The target is a YadA-like family protein from Nitrobacteraceae, possibly a single domain of it. The binding site is a largely hydrophobic face of beta strands, with an arginine in an adjoining loop. The starting design is a 71-residue minibinder that lays two helices across this face.

Target sequence: VSVGSAGNERRVTNVAAGISPTDAVNVDQLSGITSGFQSQISGLQDQVWSNQREARAGTALALATSGLSYDHRPGKASVAAAFGNYKGMSGLAVGLGYAMNERVRVNAAFSGVSEVDYYGVVAGASLTLN

Starting design: SEELELRLLEIILEINREEADFAEEQGKEFFSKGGSDKIEKLIEIAEKGIKLLEKMKPKAKEIDKILDKIQ

Predicted complex (target, then binder):
């Protein structure tokens, strides 16, 4: 069944909202669905942006932490600081190291990104085996 | 032996837990918006850190004893 012809198309008016699988959908239904999708897409875009920012901040924190080094001489404690940057996020790490004896060294550090209340912590130990 | 290796791992994990708790507490304070300037905060971190490390000295001695037995 055809309602019109090419270049001579006809409108079907007074169509109620479709309910059953074989019903037609009217323009109000389509507009409502489209608006709902646009809202969902906008929400997902915000979440992607937020996740990207968090990932970059976390990487910058880790880079900053990786730059820390400490005094290895037995009985010495040291404080260290390092800076890391990743895709516009700047991390600052501060750590404390201690060579407890000739075989045991321990350290602990924290890092943060200046623009946010994100920070990370790390703790480590190393043992001399020979 | 497996007993000595497990004890060694247990001691290391205990040390790392205490260090992680210390770092978390000090990090929260260091990045807080109030309080002392950053240099003063670093000095306080070092002082508190030394006290933590003195508390850990018995664990370092135990590690040494375990390492001697493994060798």
């Amino acid at each position: 069944v055809s309602v019109g012809s090419a270049g001579n198309e006809r409108r079907v008016t007074n169509v109620a909202a479709g309910i059953s699988p074989t019903d037609a959908v009217n323009v109000d239904q389509l507009s409502g669905i489209t608006s709902g999708f646009q809202s969902q897409i906008s929400g997902l875009q915000d979440q992607v942006w937020s996740n990207q920012r968090e990932a970059r901040a976390g990487t910058a924190l880790a880079l900053a932490t990786s730059g820390l080094s400490y005094d290895h001489r037995p009985g010495k404690a040291s404080v260290a600081a390092a800076f890391g940057n990743y895709k516009g996020m700047s991390g600052l790490a501060v750590g404390l190291g201690y060579a407890m004896n000739e075989r045991v060294r321990v350290n602990a550090a924290f890092s943060g990104v200046s623009e946010v209340d994100y920070y990370g912590v790390v703790a480590g130990a190393s043992l001399t085996l020979n | 032996s497996e007993e000595l290796e497990l004890r060694l791992l247990e001691i290391i994990l205990e040390i790392n837990r205490e260090e992680a708790d210390f770092a978390e507490e000090q990090g929260k304070e260091f990045f807080s918006k109030g309080g002392s300037d950053k240099i003063e905060k670093l000095i306080e971190i070092a002082e508190k850190g030394i006290k933590l490390l003195e508390k850990m000295k018995p664990k370092a001695k135990e590690i040494d004893k375990i390492l001697d037995k493994i060798q």

Nothing here comes from a binding experiment: structures and effects alike are computed predictions. Every edit is made in the binder, on the best design so far, and judged against that design. Residues numbered above 71 always belong to the target.

## Variant 1: positions 16 and 19

The edits are asparagine 16 to aspartate and glutamate 19 to arginine, both in the first helix. Asn16 lies against target Ala123 and Gly124. Glu19 touches Val106, Asn107 and Ala108 and hydrogen-bonds to the Asn107 backbone.

Predicted affinity decreases sharply, and the starting design stays. The binder has no reliable placement. These charges may be hard to bury against nonpolar strands, though either edit could be responsible.

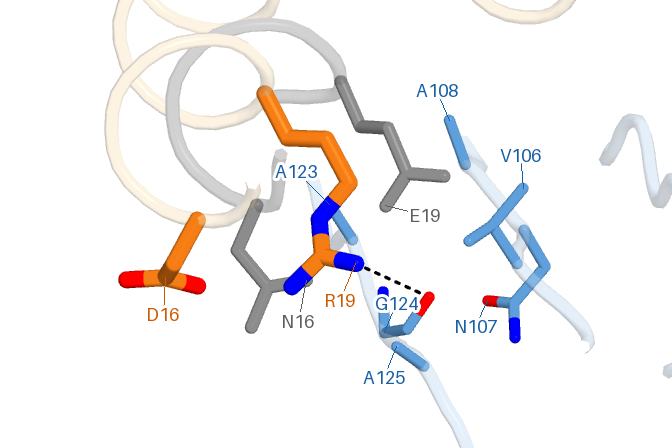
Asparagine 16 to aspartate and glutamate 19 to arginine near target Val106, Ala108 and Ala123, with old side chains gray, new ones orange and target residues blue. Dashes in these pictures mark polar contacts in a single prediction; the text goes by what most predictions agree on, which may be fewer bonds.

## Variant 2: position 19

Glutamate 19 to leucine replaces the acid that lies over target Val106, Asn107 and Ala108.

The predicted effect is positive, and the edit is kept. Leu19 rests on Val106 and Ala108 and gives up the Asn107 hydrogen bond. Covering these nonpolar side chains without burying a charge is probably worth more than that bond.

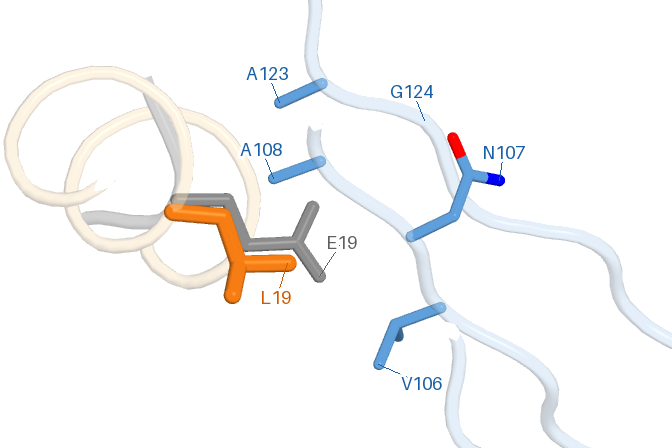
Glutamate 19 to leucine beside target Val106, Asn107 and Ala108.

## Variant 3: positions 27 and 42

This variant combines glycine 27 to glutamine with leucine 42 to isoleucine. Gly27 only grazes target Phe110, while Leu42, in the second helix, sits on Val94.

Predicted affinity increases, so both edits carry forward. Gln27 lies against Phe110 and Tyr119, Ile42 just brushes Val79 and Val94, and binder Phe31 gains Ser114. Replacing glycine plausibly fills a gap and steadies the helix, but the edits' shares are unknown.

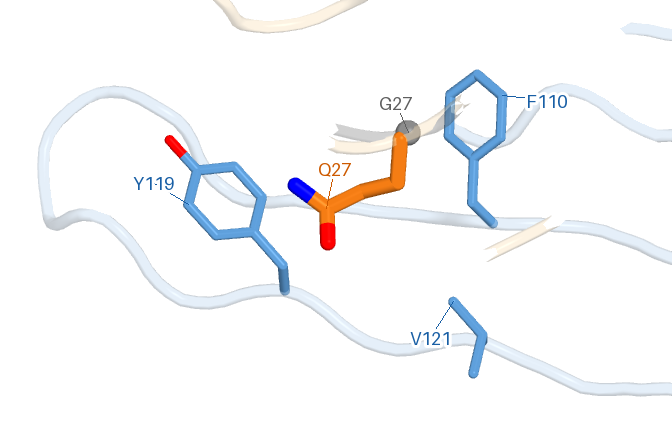
Glycine 27 to glutamine near target Phe110 and Tyr119.

## Variant 4: positions 46 and 53

The second helix receives alanine 46 to isoleucine and leucine 53 to arginine. Ala46 has marginal contact with target Val79; Leu53 touches Leu96 and Tyr98.

Predicted affinity is essentially unchanged, and neither edit is kept. Ile46 grazes Leu96, while Arg53 meets Tyr98 and Met100 and hydrogen-bonds to the Gly75 backbone. Elsewhere the binder gains contacts with Leu96 and Tyr98 but loses some with Val94, Val106 and Gly124, so the changes may cancel.

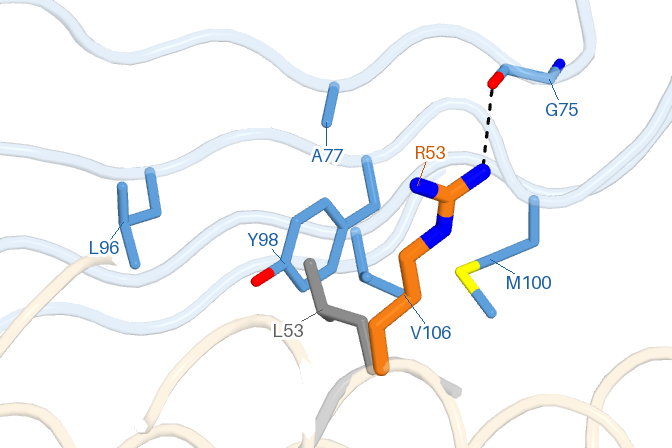
Leucine 53 to arginine near target Gly75, Tyr98 and Met100.

## Variant 5: position 30

Phenylalanine 30 to tyrosine adds a hydroxyl to a ring lodged among target Leu92, Val94 and Phe110.

The predicted effect is negative, and Phe30 stays. Tyr30 retains Leu92 and Phe110 but loses Val94. A polar tip likely sits poorly in this hydrophobic cluster and shifts the ring.

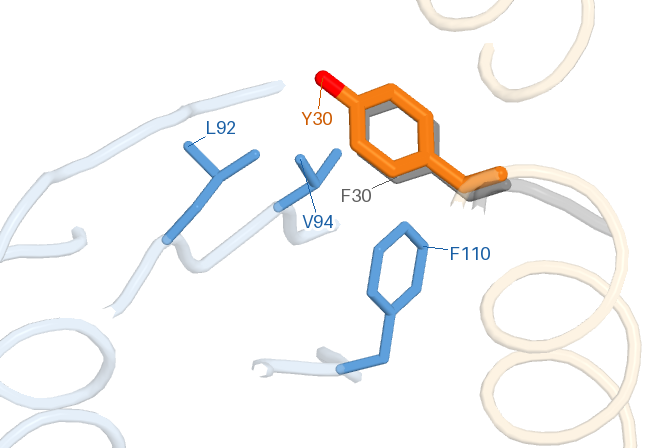
Phenylalanine 30 to tyrosine among target Leu92, Val94 and Phe110.

## Variant 6: positions 23 and 31

Here the edits are alanine 23 to tryptophan and phenylalanine 31 to tryptophan. Ala23 touches target Val121; Phe31 spreads over Phe110, Ser111, Gly112, Ser114 and Tyr119.

Predicted affinity decreases, and both are dropped. Trp23 now reaches Gly95, Leu96 and Ala108 through Phe110, and Trp31 adds Leu92. However, binder Gln26 loses Phe110, Gln27 loses Tyr119 and Phe30 loses Val94. Despite some gains along the second helix, the bulky rings seem to displace well-seated neighbours.

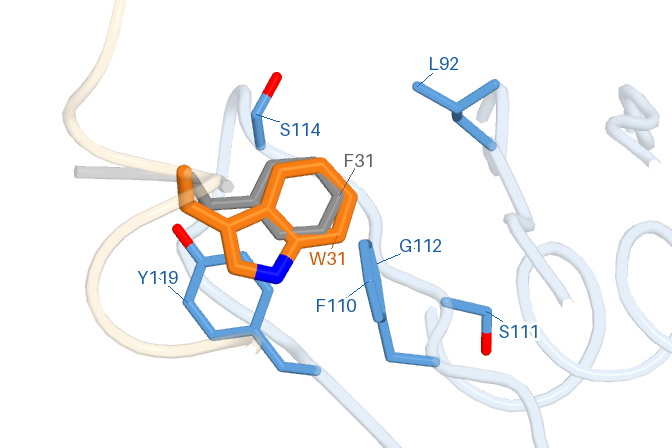
Phenylalanine 31 to tryptophan near target Leu92, Phe110 and Tyr119.

## Variant 7: positions 57 and 60

Lysine 57 to methionine comes with alanine 60 to phenylalanine. Lys57 skims target Tyr98 and Met100, and Ala60 rests on Met100.

The predicted effect is positive, making this the best design so far. Met57 contacts Tyr98, and Phe60 spans Tyr98, Met100 and Val106. Fuller coverage of this hydrophobic patch probably outweighs the contacts lost by binder Ile15, Leu53 and Ile63, though the credit belongs to the pair.

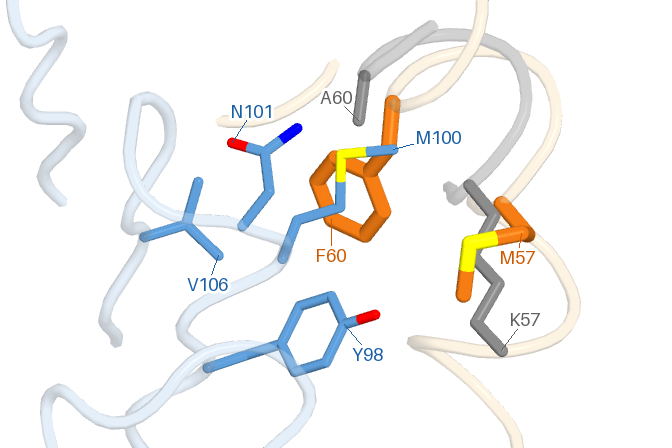
Lysine 57 to methionine and alanine 60 to phenylalanine near target Tyr98, Met100 and Val106.

## Variant 8: position 30

Phenylalanine 30 to proline changes the first-helix residue that contacts target Leu92, Val94 and Phe110.

A large decrease in predicted affinity follows, and the edit is discarded. No dependable binding arrangement emerges. Proline removes the aromatic ring and cannot donate a helical backbone hydrogen bond, so both packing and helix shape may suffer.

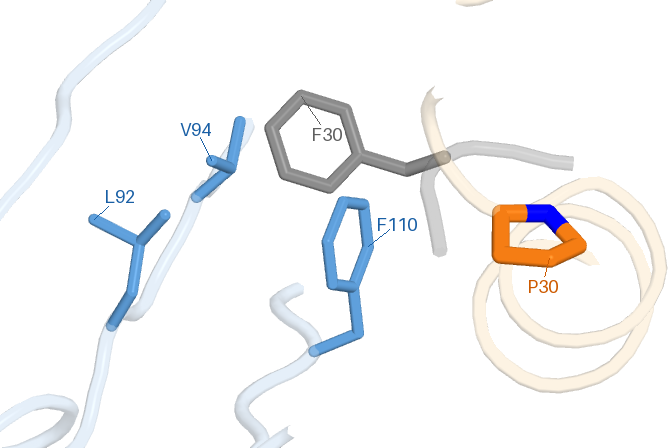
Phenylalanine 30 to proline, laid onto the earlier design's pose, with target Leu92, Val94 and Phe110.

## Variant 9: positions 67 and 71

The binder's C-terminal end receives leucine 67 to phenylalanine and glutamine 71 to asparagine. Leu67 leans on target Arg103, and Gln71 hardly reaches Leu129.

The predicted effect is strongly negative; neither edit stays. The binder's position becomes uncertain. A rigid ring might crowd Arg103, but the contacts cannot establish the cause.

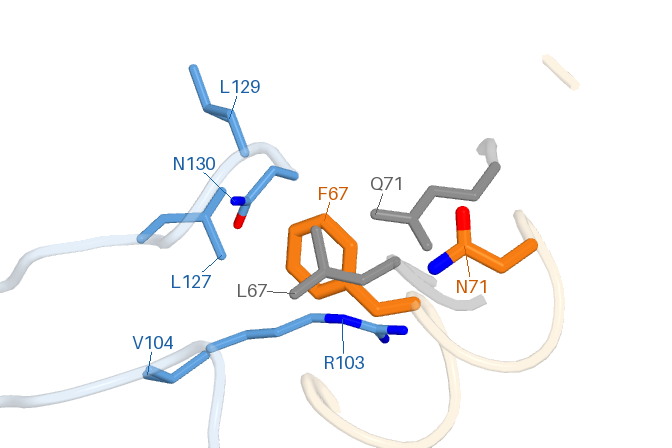
Leucine 67 to phenylalanine and glutamine 71 to asparagine near target Arg103 and Leu129.

## Variant 10: position 23

The single edit is alanine 23 to tyrosine, where the alanine's methyl group meets target Ala109 and Val121.

Predicted affinity decreases steeply, so Ala23 remains. The variant finds no convincing seat on the target. The helix probably runs too close to the strands to take a ring comfortably. Size cannot be the whole story, since the variant with Trp23 does keep a defined pose.

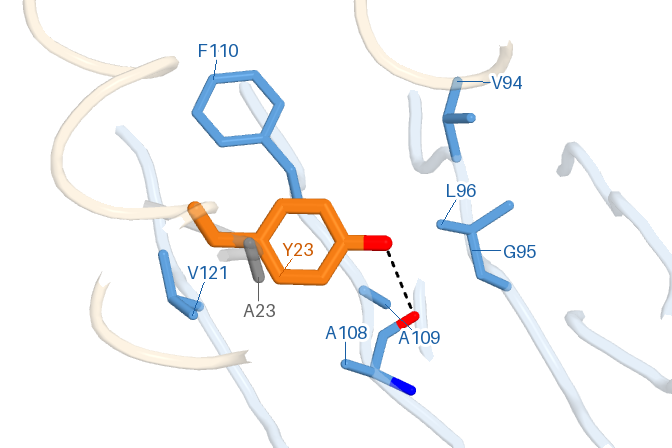
Alanine 23 to tyrosine near target Ala109, Phe110 and Val121.

## Variant 11: positions 27 and 53

Glutamine 27 to methionine is paired with leucine 53 to isoleucine. Gln27 touches target Phe110 and Tyr119, and Leu53 touches Tyr98.

The predicted effect is neutral, and the best design so far stands. Both new residues keep the same partners. These positions appear to accept similarly sized replacements, and a nonpolar tip at 27 brings no evident benefit.

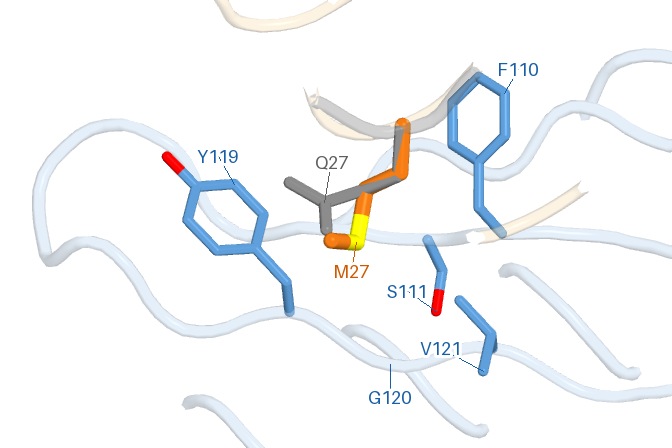
Glutamine 27 to methionine beside target Phe110 and Tyr119.

## Variant 12: position 60

Phenylalanine 60 to leucine swaps the ring covering target Tyr98, Met100 and Val106 for a branched aliphatic side chain.

The predicted effect is large and negative, and Phe60 is retained. The complex is no longer modelled with confidence. A flat ring may fit this patch especially well, yet lost bulk alone does not explain the result, because earlier designs dock with alanine here.

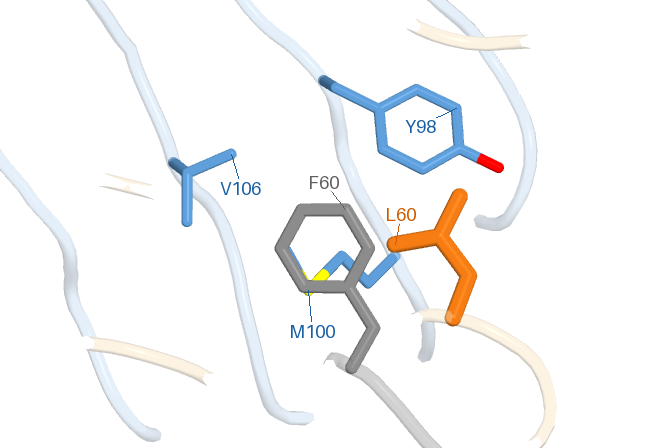
Phenylalanine 60 to leucine near target Tyr98, Met100 and Val106.

## Variant 13: position 64

Aspartate 64 to asparagine removes a charge from the second helix. Asp64 hydrogen-bonds to target Asn101 and engages Arg103 through a salt bridge and a backbone hydrogen bond.

Predicted affinity decreases, and the aspartate stays. Asn64 still hydrogen-bonds to both residues but cannot form the salt bridge. As the shapes are nearly identical, the missing charge is the likely cause.

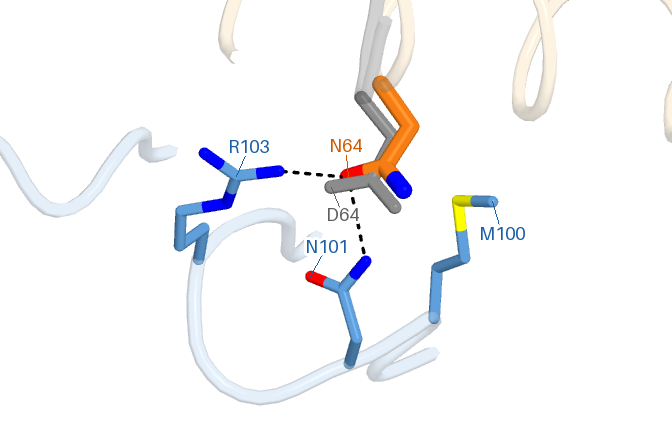
Aspartate 64 to asparagine beside target Asn101 and Arg103.

## Variant 14: positions 8 and 31

The edits, far apart on the first helix, are leucine 8 to phenylalanine and phenylalanine 31 to tyrosine. Leu8 meets target Leu127; Phe31 covers Phe110 through Gly112, Ser114 and Tyr119.

Together they have a strongly negative predicted effect and are set aside. Phe8 makes no lasting contact, and Tyr31 keeps only Phe110 and Gly112. Binder Ile12, Met57 and Phe60 also lose contacts, suggesting that one or both edits unseat the whole binder.

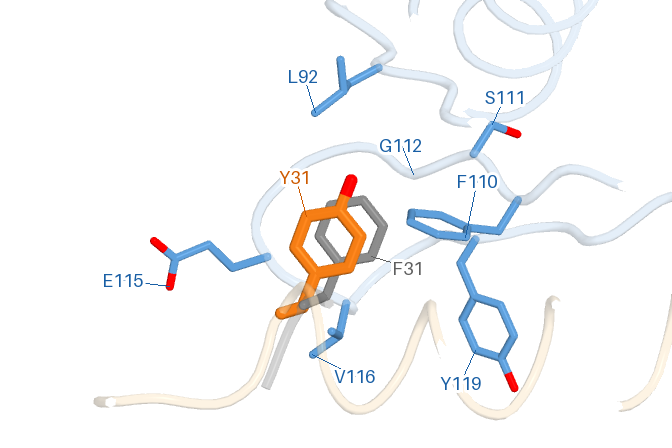
Phenylalanine 31 to tyrosine near target Phe110, Gly112 and Tyr119.

## Variant 15: positions 20 and 26

Alanine 20 to arginine accompanies glutamine 26 to asparagine. Ala20 lightly brushes target Val121 and Ala123, while Gln26 lies along Phe110.

Predicted affinity decreases greatly, and neither edit carries forward. No trustworthy pose remains. Arginine may bring a bulky charge against nonpolar residues, or the shorter asparagine may fall short of Phe110.

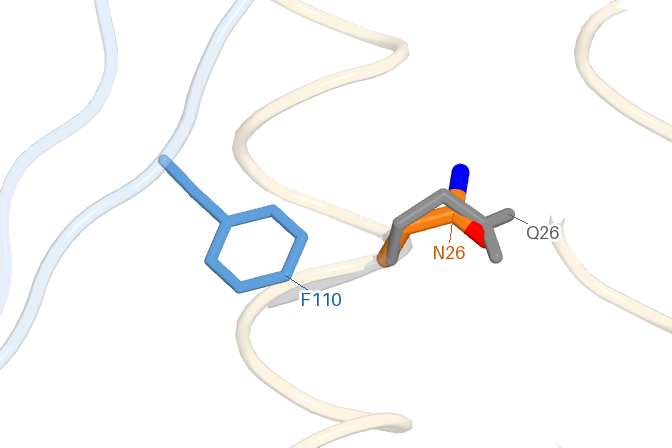
Glutamine 26 to asparagine, laid onto the earlier design's pose, with target Phe110.

## Variant 16: positions 19 and 60

This variant makes leucine 19 to isoleucine and phenylalanine 60 to tyrosine. Both old residues touch target Val106; Leu19 also meets Ala108, and Phe60 meets Tyr98 and Met100.

The predicted effect is severely negative, leaving the best design so far in place. The binding mode is unresolved. Branching nearer the backbone at 19, or a buried hydroxyl at 60, could spoil the fit around Val106.

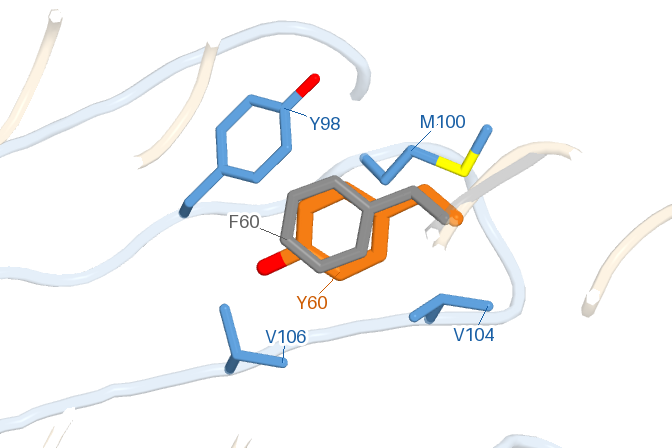
Phenylalanine 60 to tyrosine, laid onto the earlier design's pose, with target Tyr98, Met100 and Val106.

## Variant 17: positions 8 and 68

Leucine 8 to methionine is combined with aspartate 68 to asparagine. Leu8 rests against target Leu127, and Asp68 forms a salt bridge with Arg103.

Predicted affinity decreases, and the pair is dropped. Met8 still reaches Leu127, but Asn68 only hydrogen-bonds to Arg103. Binder Asp64 loses its backbone hydrogen bond with that arginine, and Phe31 loses Ser114. Weaker charge pairing would echo variant 13, although methionine may contribute.

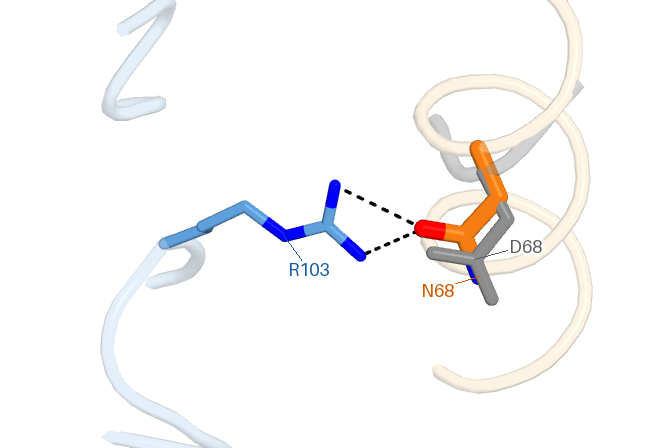
Aspartate 68 to asparagine beside target Arg103.

## Variant 18: position 16

Asparagine 16 to valine replaces a polar side chain that, in the best design so far, touches target Gly124.

Predicted affinity increases, and the edit is adopted. Val16 covers both Ala123 and Gly124. These small residues leave a flat, nonpolar surface, which likely suits a compact hydrocarbon better than an amide that must shed water.

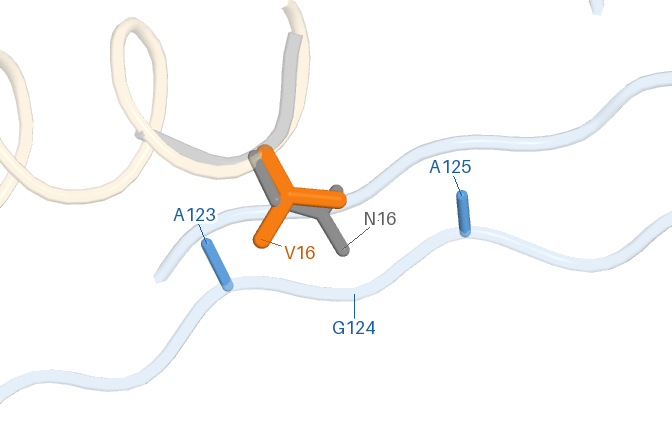
Asparagine 16 to valine over target Ala123 and Gly124.

## Variant 19: positions 4 and 64

The edits are leucine 4 to lysine and aspartate 64 to glutamate. Leu4 has no persistent target contact; Asp64 hydrogen-bonds to target Asn101 and forms a salt bridge with Arg103.

The predicted effect is heavily negative, and both are rejected. Neither new residue holds a contact, and binder Leu8 leaves Leu127. Glutamate's extra length may misplace the charge, though an indirect effect of Lys4 cannot be excluded.

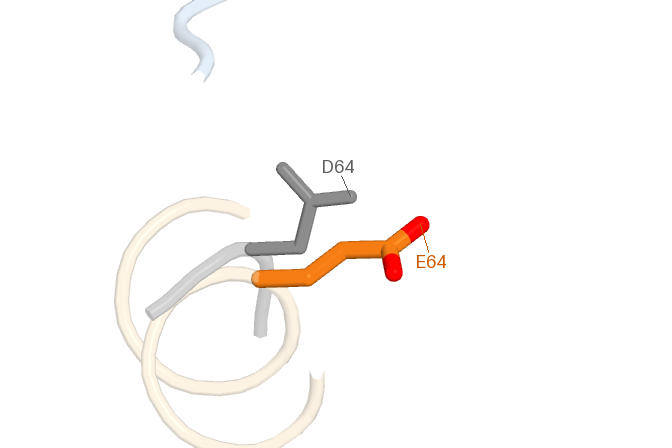
Aspartate 64 to glutamate, with the old binder laid onto the new pose and no target residue close enough to be drawn.

## The resulting design

Variant 18 is the overall best, carrying Val16, Leu19, Gln27, Ile42, Met57 and Phe60. Its predicted affinity is far above that of the starting design, and its interface is modelled with confidence.

Final sequence: SEELELRLLEIILEIVRELADFAEEQQKEFFSKGGSDKIEKIIEIAEKGIKLLEKMMPKFKEIDKILDKIQ

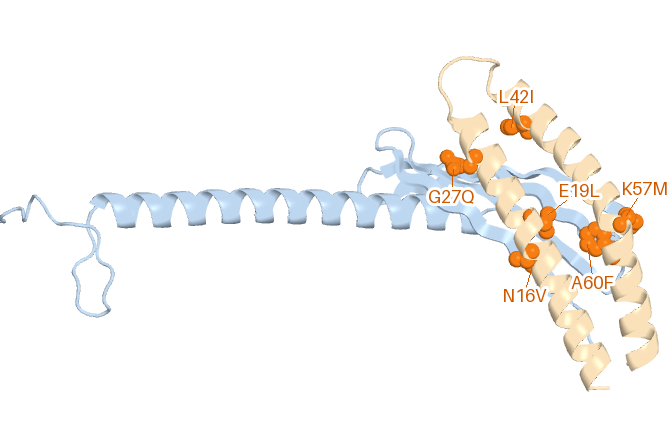
The whole final complex, with the target pale blue, the binder pale orange and side chains that differ from the start as orange spheres.

## What this target wants

The predictions favor closely fitted nonpolar side chains across the strands. On the binder's first helix, Leu8 and Ile12 cover target Leu127, compact Val16 covers Ala123 and Gly124, and Leu19 covers Val106 and Ala108. Position 23 fares best as alanine. Binder Gln26, Gln27, Phe30, Phe31 and Ile45 surround target Phe110, with phenylalanine preferred at 30 and a medium-length side chain sufficient at 27.

On the second helix, binder Leu53 meets target Tyr98 and appears tolerant of change, whereas position 60 favors phenylalanine against Tyr98, Met100 and Val106. Charge is favored at the loop, where binder Asp64 and Asp68 pair with target Arg103, alongside Leu67.

The predictions argue against large rings at 23, tyrosine or proline at 30, leucine at 60 and neutralizing Asp64. On weaker evidence from paired edits, they also disfavor new charges facing the nonpolar strands, larger rings at 31, tyrosine at 60, glutamate at 64 and neutralizing Asp68.